Engineer: One aspartate in a loop of our target, large ribosomal subunit protein uL4m, pairs with two arginines of a 63-residue minibinder.

The target sequence is MSIVLGLTSTLSIKLMQDDLHIVKDLVLPVDDPKYLENLVEERCWGPSVLFVDNTDYMERNISIVTDQIKHYNIMPAYGLNVYSMLKHDTLVITVDALKQIEDKLLLALNRSDNERFTSRFVIDTV

The starting binder is PSAREKAEMLKRRIRRRIARGDLSARARRRVTQILMALRIVDPSYLEIDMLADLFEEIVEADQ

Predicted complex (target, then binder):
Amino acid sequence: MSIVLGLTSTLSIKLMQDDLHIVKDLVLPVDDPKYLENLVEERCWGPSVLFVDNTDYMERNISIVTDQIKHYNIMPAYGLNVYSMLKHDTLVITVDALKQIEDKLLLALNRSDNERFTSRFVIDTV
Amino acid sequence: PSAREKAEMLKRRIRRRIARGDLSARARRRVTQILMALRIVDPSYLEIDMLADLFEEIVEADQ
Repeated sequence: MSIVLGLTSTLSIKLMQDDLHIVKDLVLPVDDPKYLENLVEERCWGPSVLFVDNTDYMERNISIVTDQIKHYNIMPAYGLNVYSMLKHDTLVITVDALKQIEDKLLLALNRSDNERFTSRFVIDTV
Repeated sequence: PSAREKAEMLKRRIRRRIARGDLSARARRRVTQILMALRIVDPSYLEIDMLADLFEEIVEADQ
């Protein structure tokens, strides 16, 4: 229960400071680090970015690119934690990863789907 | 010291550093996020020592 409170509170902190961004997916057309760096700059994300993808299949190209860039990291939804969120300037989460996190939180808190906040976000394209 | 005592000490350290007024906008924003987390989340569920290390890392990089 308390891990749930830590995650929800920290996600809220990032959202209120405009450091949380929701995207449809993390599909990149190439595995070129320059492409992702340019994308991040254009979106005014960063300088450090934590990407969160769903657990079923993590995108190959962004995984390759983030392995090469020290201040970009990627993790599956189940790996999200308070420390990692606070360590990075910007948090970028896929819609599906956020739903997985919310499903886990709602089940743990015994809350209804009417309390979901994913429907309230503008979804960006990576 | 207990997690509660560590959290109180860390909150005071962060507040003092913010009050000095010499942090960049980026650093101030980040340490404020740590401070907010410390205020909201029960200390027993935070890794206070790791958050203290993160705070110091942010301040050091800002110099």

How do they fit together?

Analyst: All structures and binding effects here are computed estimates that only experiments could confirm. That aspartate is target D89, paired with R26 and R30 on binder helix 2, which also lies against target I13. Binder helix 3 covers target Y83, L86 and K87.

Engineer: What would you anticipate from R30I in the binder?

Analyst: A large predicted decline, with no reliable binding pose. The arginine pairs with target D89 and hydrogen-bonds to the backbone of K87; an isoleucine side chain can do neither.

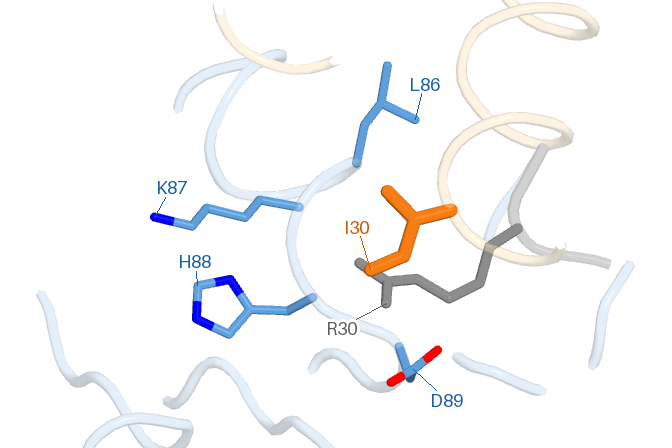
R30I beside target K87 and D89, with the old side chain gray, the new one orange and target residues blue. The close-ups each come from a single predicted structure, whose polar contacts are dashed; only those that persist from model to model count as bonds in the text.

Engineer: Would you expect I34V/A37T/I40F/L51K to help engagement?

Analyst: No, it should hinder it badly, and the pose becomes uncertain. The original residues, on helices 2 and 3, are nonpolar and lie near target I13, Y83 or L86. Added polarity or bulk may suit that patch poorly, but no substitution can be singled out.

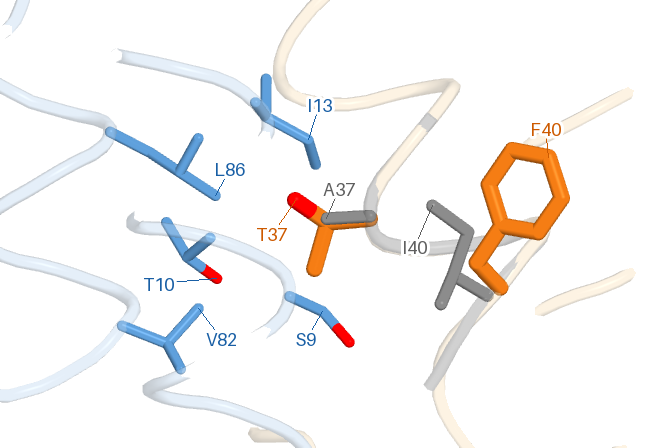
I40F and A37T laid onto the earlier pose, near target S9, I13 and L86.

Engineer: Should R30K be considered a downgrade from the current lead?

Analyst: No, it is predicted to be a lateral move. Lysine keeps the bond to the target's K87 backbone and touches D89 without a salt bridge. Set beside isoleucine, this suggests the position needs a positively charged hydrogen-bond donor.

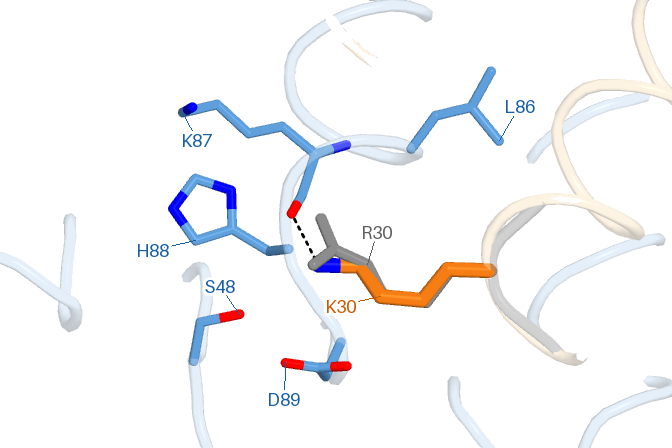
R30K near target L86, K87 and D89.

Engineer: Does the L54K mutant gain or lose affinity?

Analyst: It loses much of its predicted affinity and has no dependable pose. This helix 3 leucine rests against target Y83, L86 and K87. Lysine probably pays for bringing charge onto a greasy surface beside another lysine.

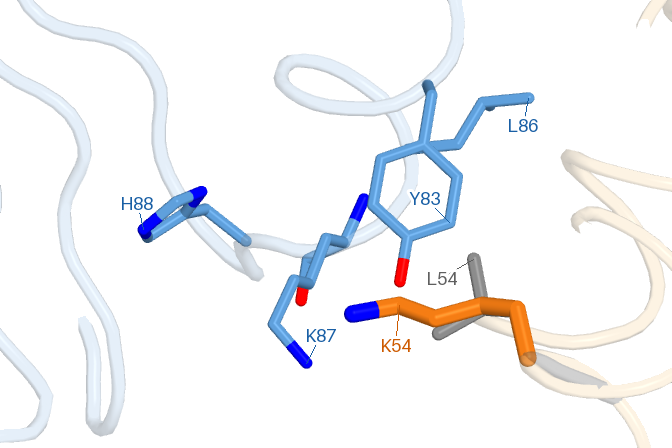
L54K laid onto the earlier pose, beside target Y83, L86 and K87.

Engineer: What outcome would you anticipate for A37V?

Analyst: A large predicted improvement, making this the current lead. From helix 2, alanine only grazes target I13 and L86, whereas valine settles against L86. Its two extra methyl groups likely fill a hydrophobic gap.

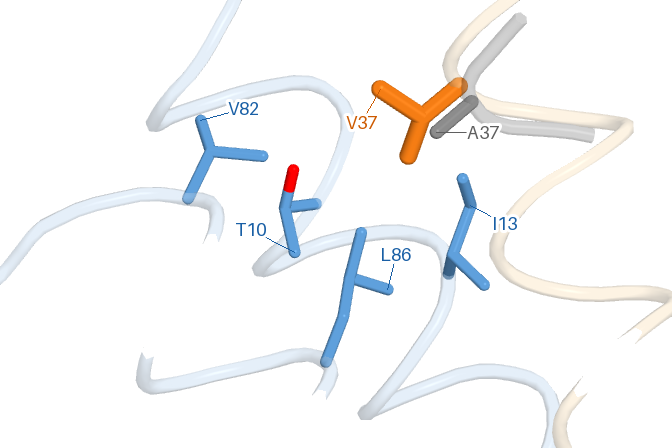
A37V among target T10, I13, V82 and L86.

Engineer: Would R26N/V37I/Y45Q/E57T help this lead engage?

Analyst: No, it should hinder it greatly. Binder N26 leaves target P47 and holds D89 by a hydrogen bond instead of a salt bridge, while Q45 loses target S2 and T57 the salt bridge to target K87. Binder I37 touches more of the target than valine does. The lost charge pairs may outweigh that, though the effects are entangled.

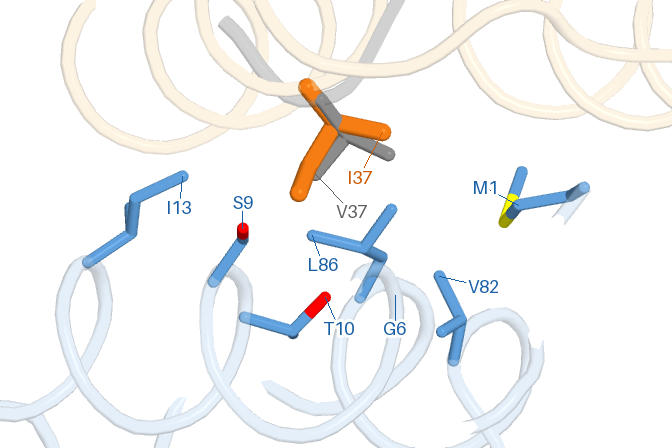
V37I among target S9, T10, I13 and L86.

Engineer: Is L54M a downgrade?

Analyst: Yes, a predicted downgrade. Methionine meets the same target residues, Y83, L86 and K87, so the contacts don't explain it. Perhaps the branched, less flexible leucine fits better.

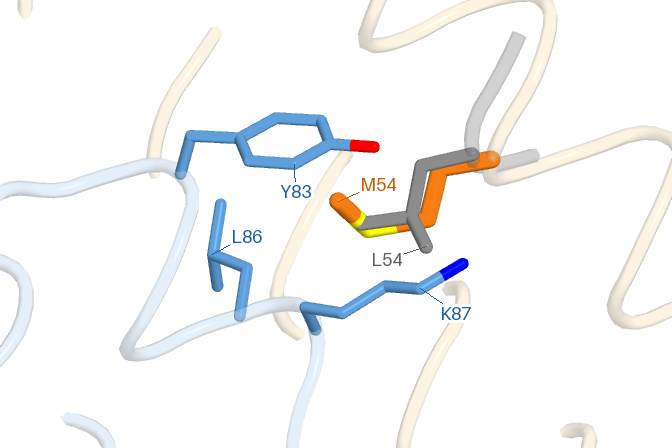
L54M against target Y83, L86 and K87.

Engineer: Explain whether I40Y gains or loses affinity.

Analyst: Neither; modelled affinity is about the same, and isoleucine stays. In the current lead this helix 2 residue only brushes target L5, S9 and I13. Tyrosine merely brushes S9, so its ring seems to add little.

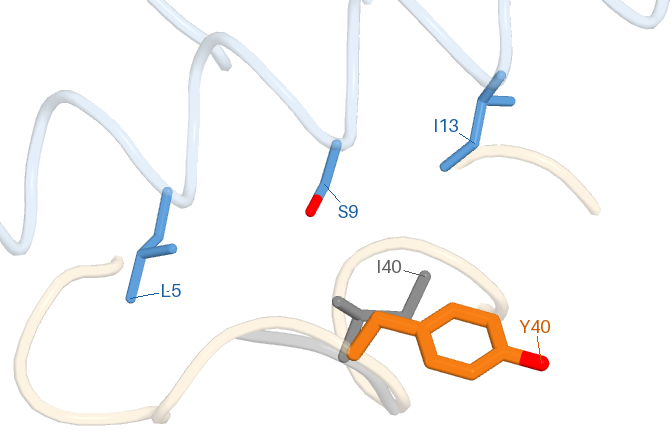
I40Y near target L5, S9 and I13.

Engineer: What would you anticipate from Y45N?

Analyst: Essentially no predicted change, so the lead stands. This helix 3 position loses target S2, and binder V41 leaves target G6 as binder I40 gains target S9. The tyrosine's contact looks dispensable.

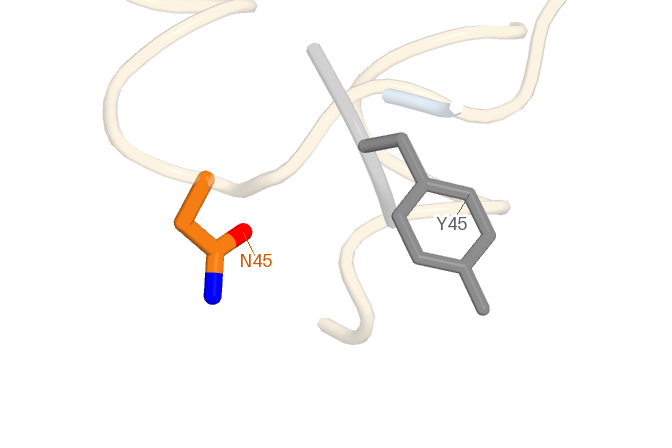
Y45N with the old binder laid onto the new pose and no target residue close enough to draw.

Engineer: Would you expect I40K to help?

Analyst: Yes, it should help, and it joins A37V in the current lead. Glancing contacts give way to packing against target S9. A flexible chain with a polar tip may suit the neighborhood of that serine.

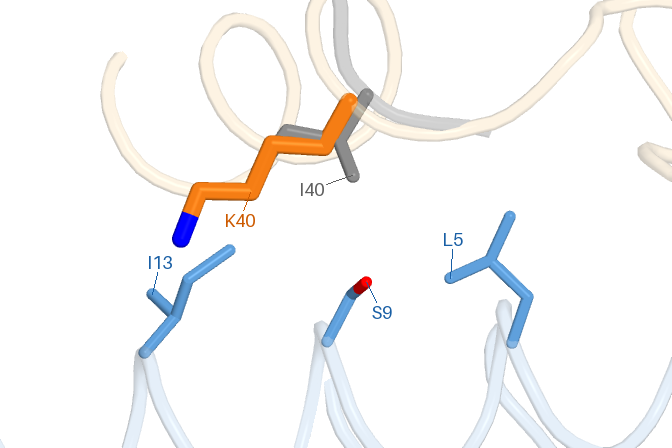
I40K near target L5, S9 and I13.

Engineer: Should we count R26G as a downgrade?

Analyst: Yes, a large one in the predictions. Glycine gives up both the packing against target P47 and the salt bridge to D89, and it may also loosen helix 2.

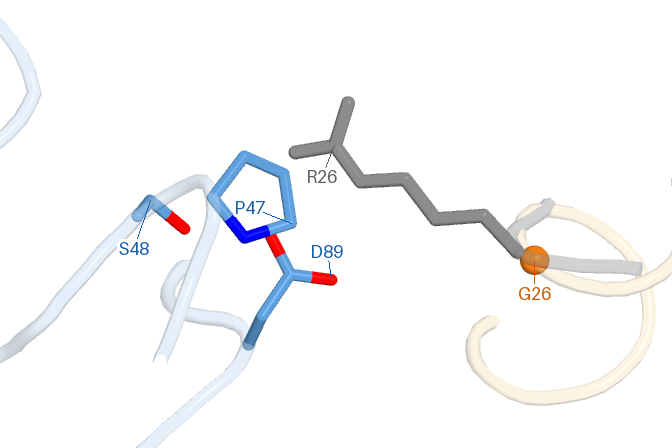
R26G beside target P47, S48 and D89.

Engineer: Does R29Q/Q33L/I34L/L54Y gain or lose affinity?

Analyst: Its computed affinity falls sharply. On binder helix 2, Q29 loses the salt bridge to target D19, L33 loses hydrogen bonds to target K14 and D19, and L34 still just grazes target L86. Binder Y54 adds a bond to that leucine's backbone, but binder E57 no longer pairs with target K87. The lost polar contacts are a plausible cause, though none is isolated.

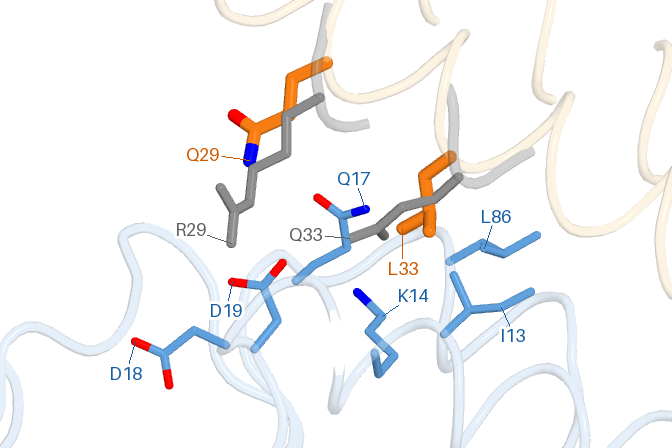
Q33L and R29Q near target I13, K14, Q17 and D19.

Engineer: What outcome do you anticipate for K11M?

Analyst: Essentially no change in predicted binding, and lysine stays. Neither side chain makes lasting target contact from this helix 1 position.

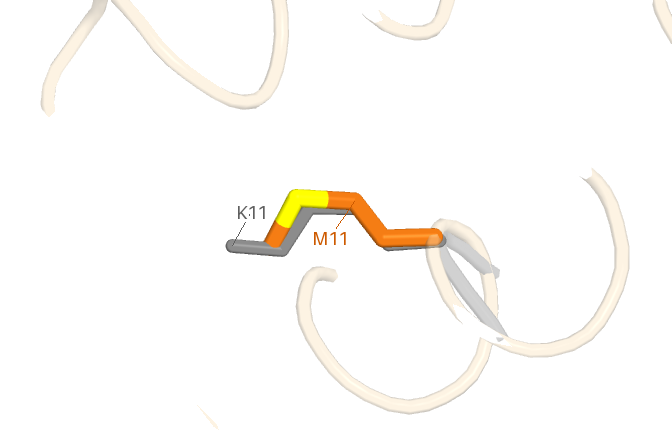
K11M, with no target residue close enough to draw.

Engineer: Would K40N help engagement?

Analyst: No, modelled engagement seems unaffected, so the lead keeps K40. Asparagine only skims target S9 and I13, while binder Y45 gains target L5. Apparently neither lysine's charge nor its closer packing is essential.

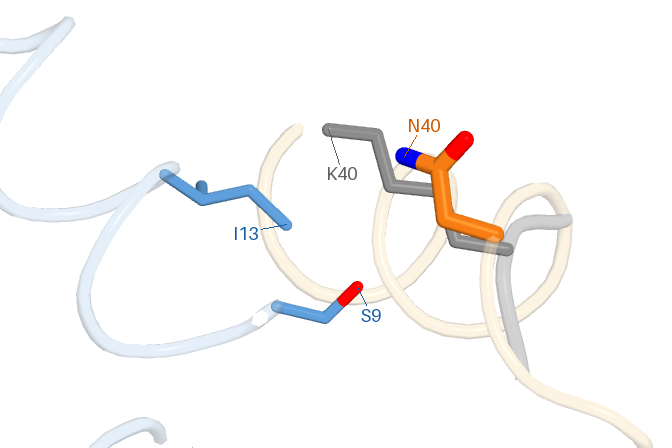
K40N beside target S9 and I13.

Engineer: Is the V37Q mutant a downgrade?

Analyst: Yes, a severe predicted downgrade. Glutamine trades packing against target L86 for hydrogen bonds to target S9, T10 and the G6 backbone, and binder R30 loses its salt bridge. The new bonds probably cannot repay stripping water from an amide and losing the hydrophobic contact.

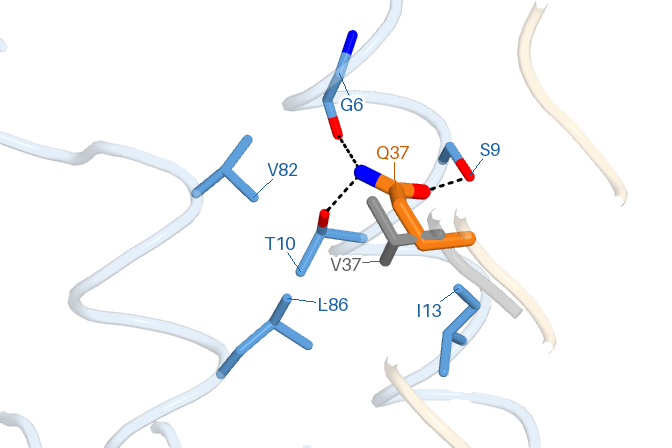
V37Q among target G6, S9, T10 and L86.

Engineer: Explain whether M9R/R17E/R39E/V41T gains or loses affinity.

Analyst: It gains predicted affinity and becomes the current lead. Binder loop position 41 shifts from target L5 and G6 to M1 and L5, while the other three, on helices 1 and 2, make no lasting contact. Binder E47 now touches target M1 and bonds to its backbone, binder K40 gains target I13, and binder Y45 leaves target S2. The hold on M1 may help, but credit belongs to the set.

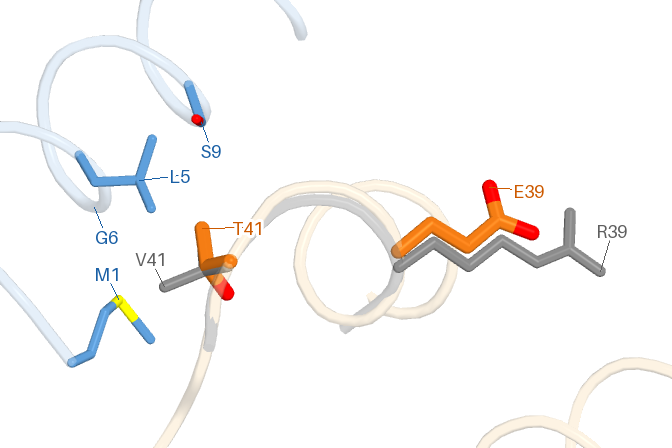
V41T and R39E with target M1, L5, G6 and S9.

Engineer: What would you anticipate from R29S/I34G/V37L/D42E?

Analyst: A large predicted decline. Binder S29 bonds to target Q17 but loses the D19 salt bridge, and binder L37 moves from target L86 to M1 and I13. Glycine drops a faint contact and may weaken helix 2, while binder E42 keeps the loop's backbone bond to target M1. Any of several changes could be responsible.

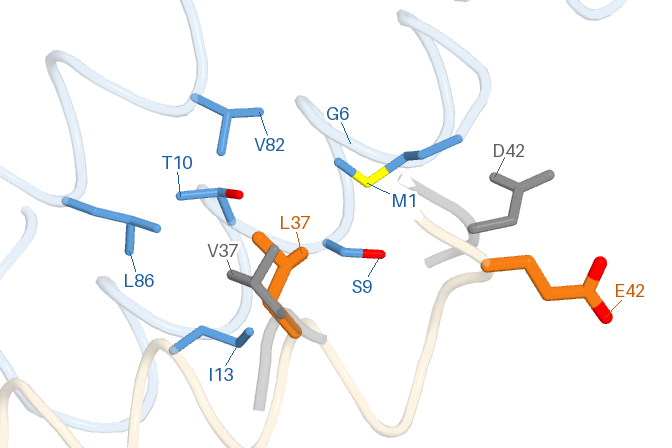
V37L and D42E with target M1, I13 and L86.

Engineer: Which design comes out best overall?

Analyst: The one carrying M9R/R17E/A37V/R39E/I40K/V41T, predicted to bind far better than the start, with a confidently modelled interface.

Its sequence is PSAREKAERLKRRIRREIARGDLSARARRRVTQILMVLEKTDPSYLEIDMLADLFEEIVEADQ

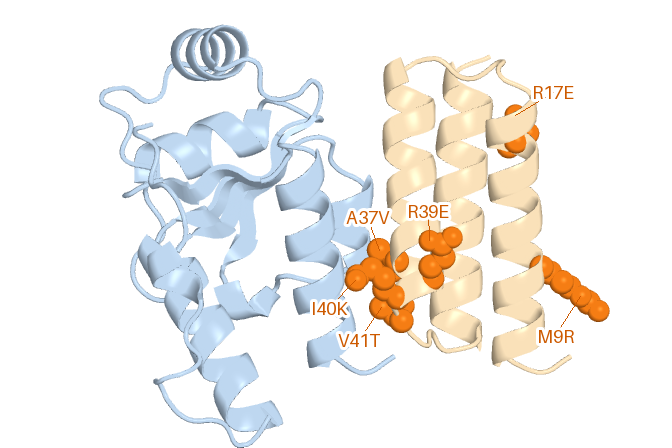
The final complex, with the target pale blue, the binder pale orange and side chains that differ from the start as orange spheres.

Engineer: So what does this target want from a binder?

Analyst: The predictions favor a snug hydrophobic center: valine at binder position 37 against target L86, and leucine at 54 against target Y83, L86 and K87. Around it they favor binder R26 for target D89, and arginine or lysine at 30 for the target's K87 backbone. Binder R29 and Q33 facing target D19, and binder E57 facing target K87, look worth keeping, though they change only in combinations. Lysine or asparagine suits position 40, next to the loop that holds target M1, while 11 and 45 appear tolerant. The predictions argue against polar or oversized side chains at 37, replacing the leucine at 54, and stripping away the charged rim.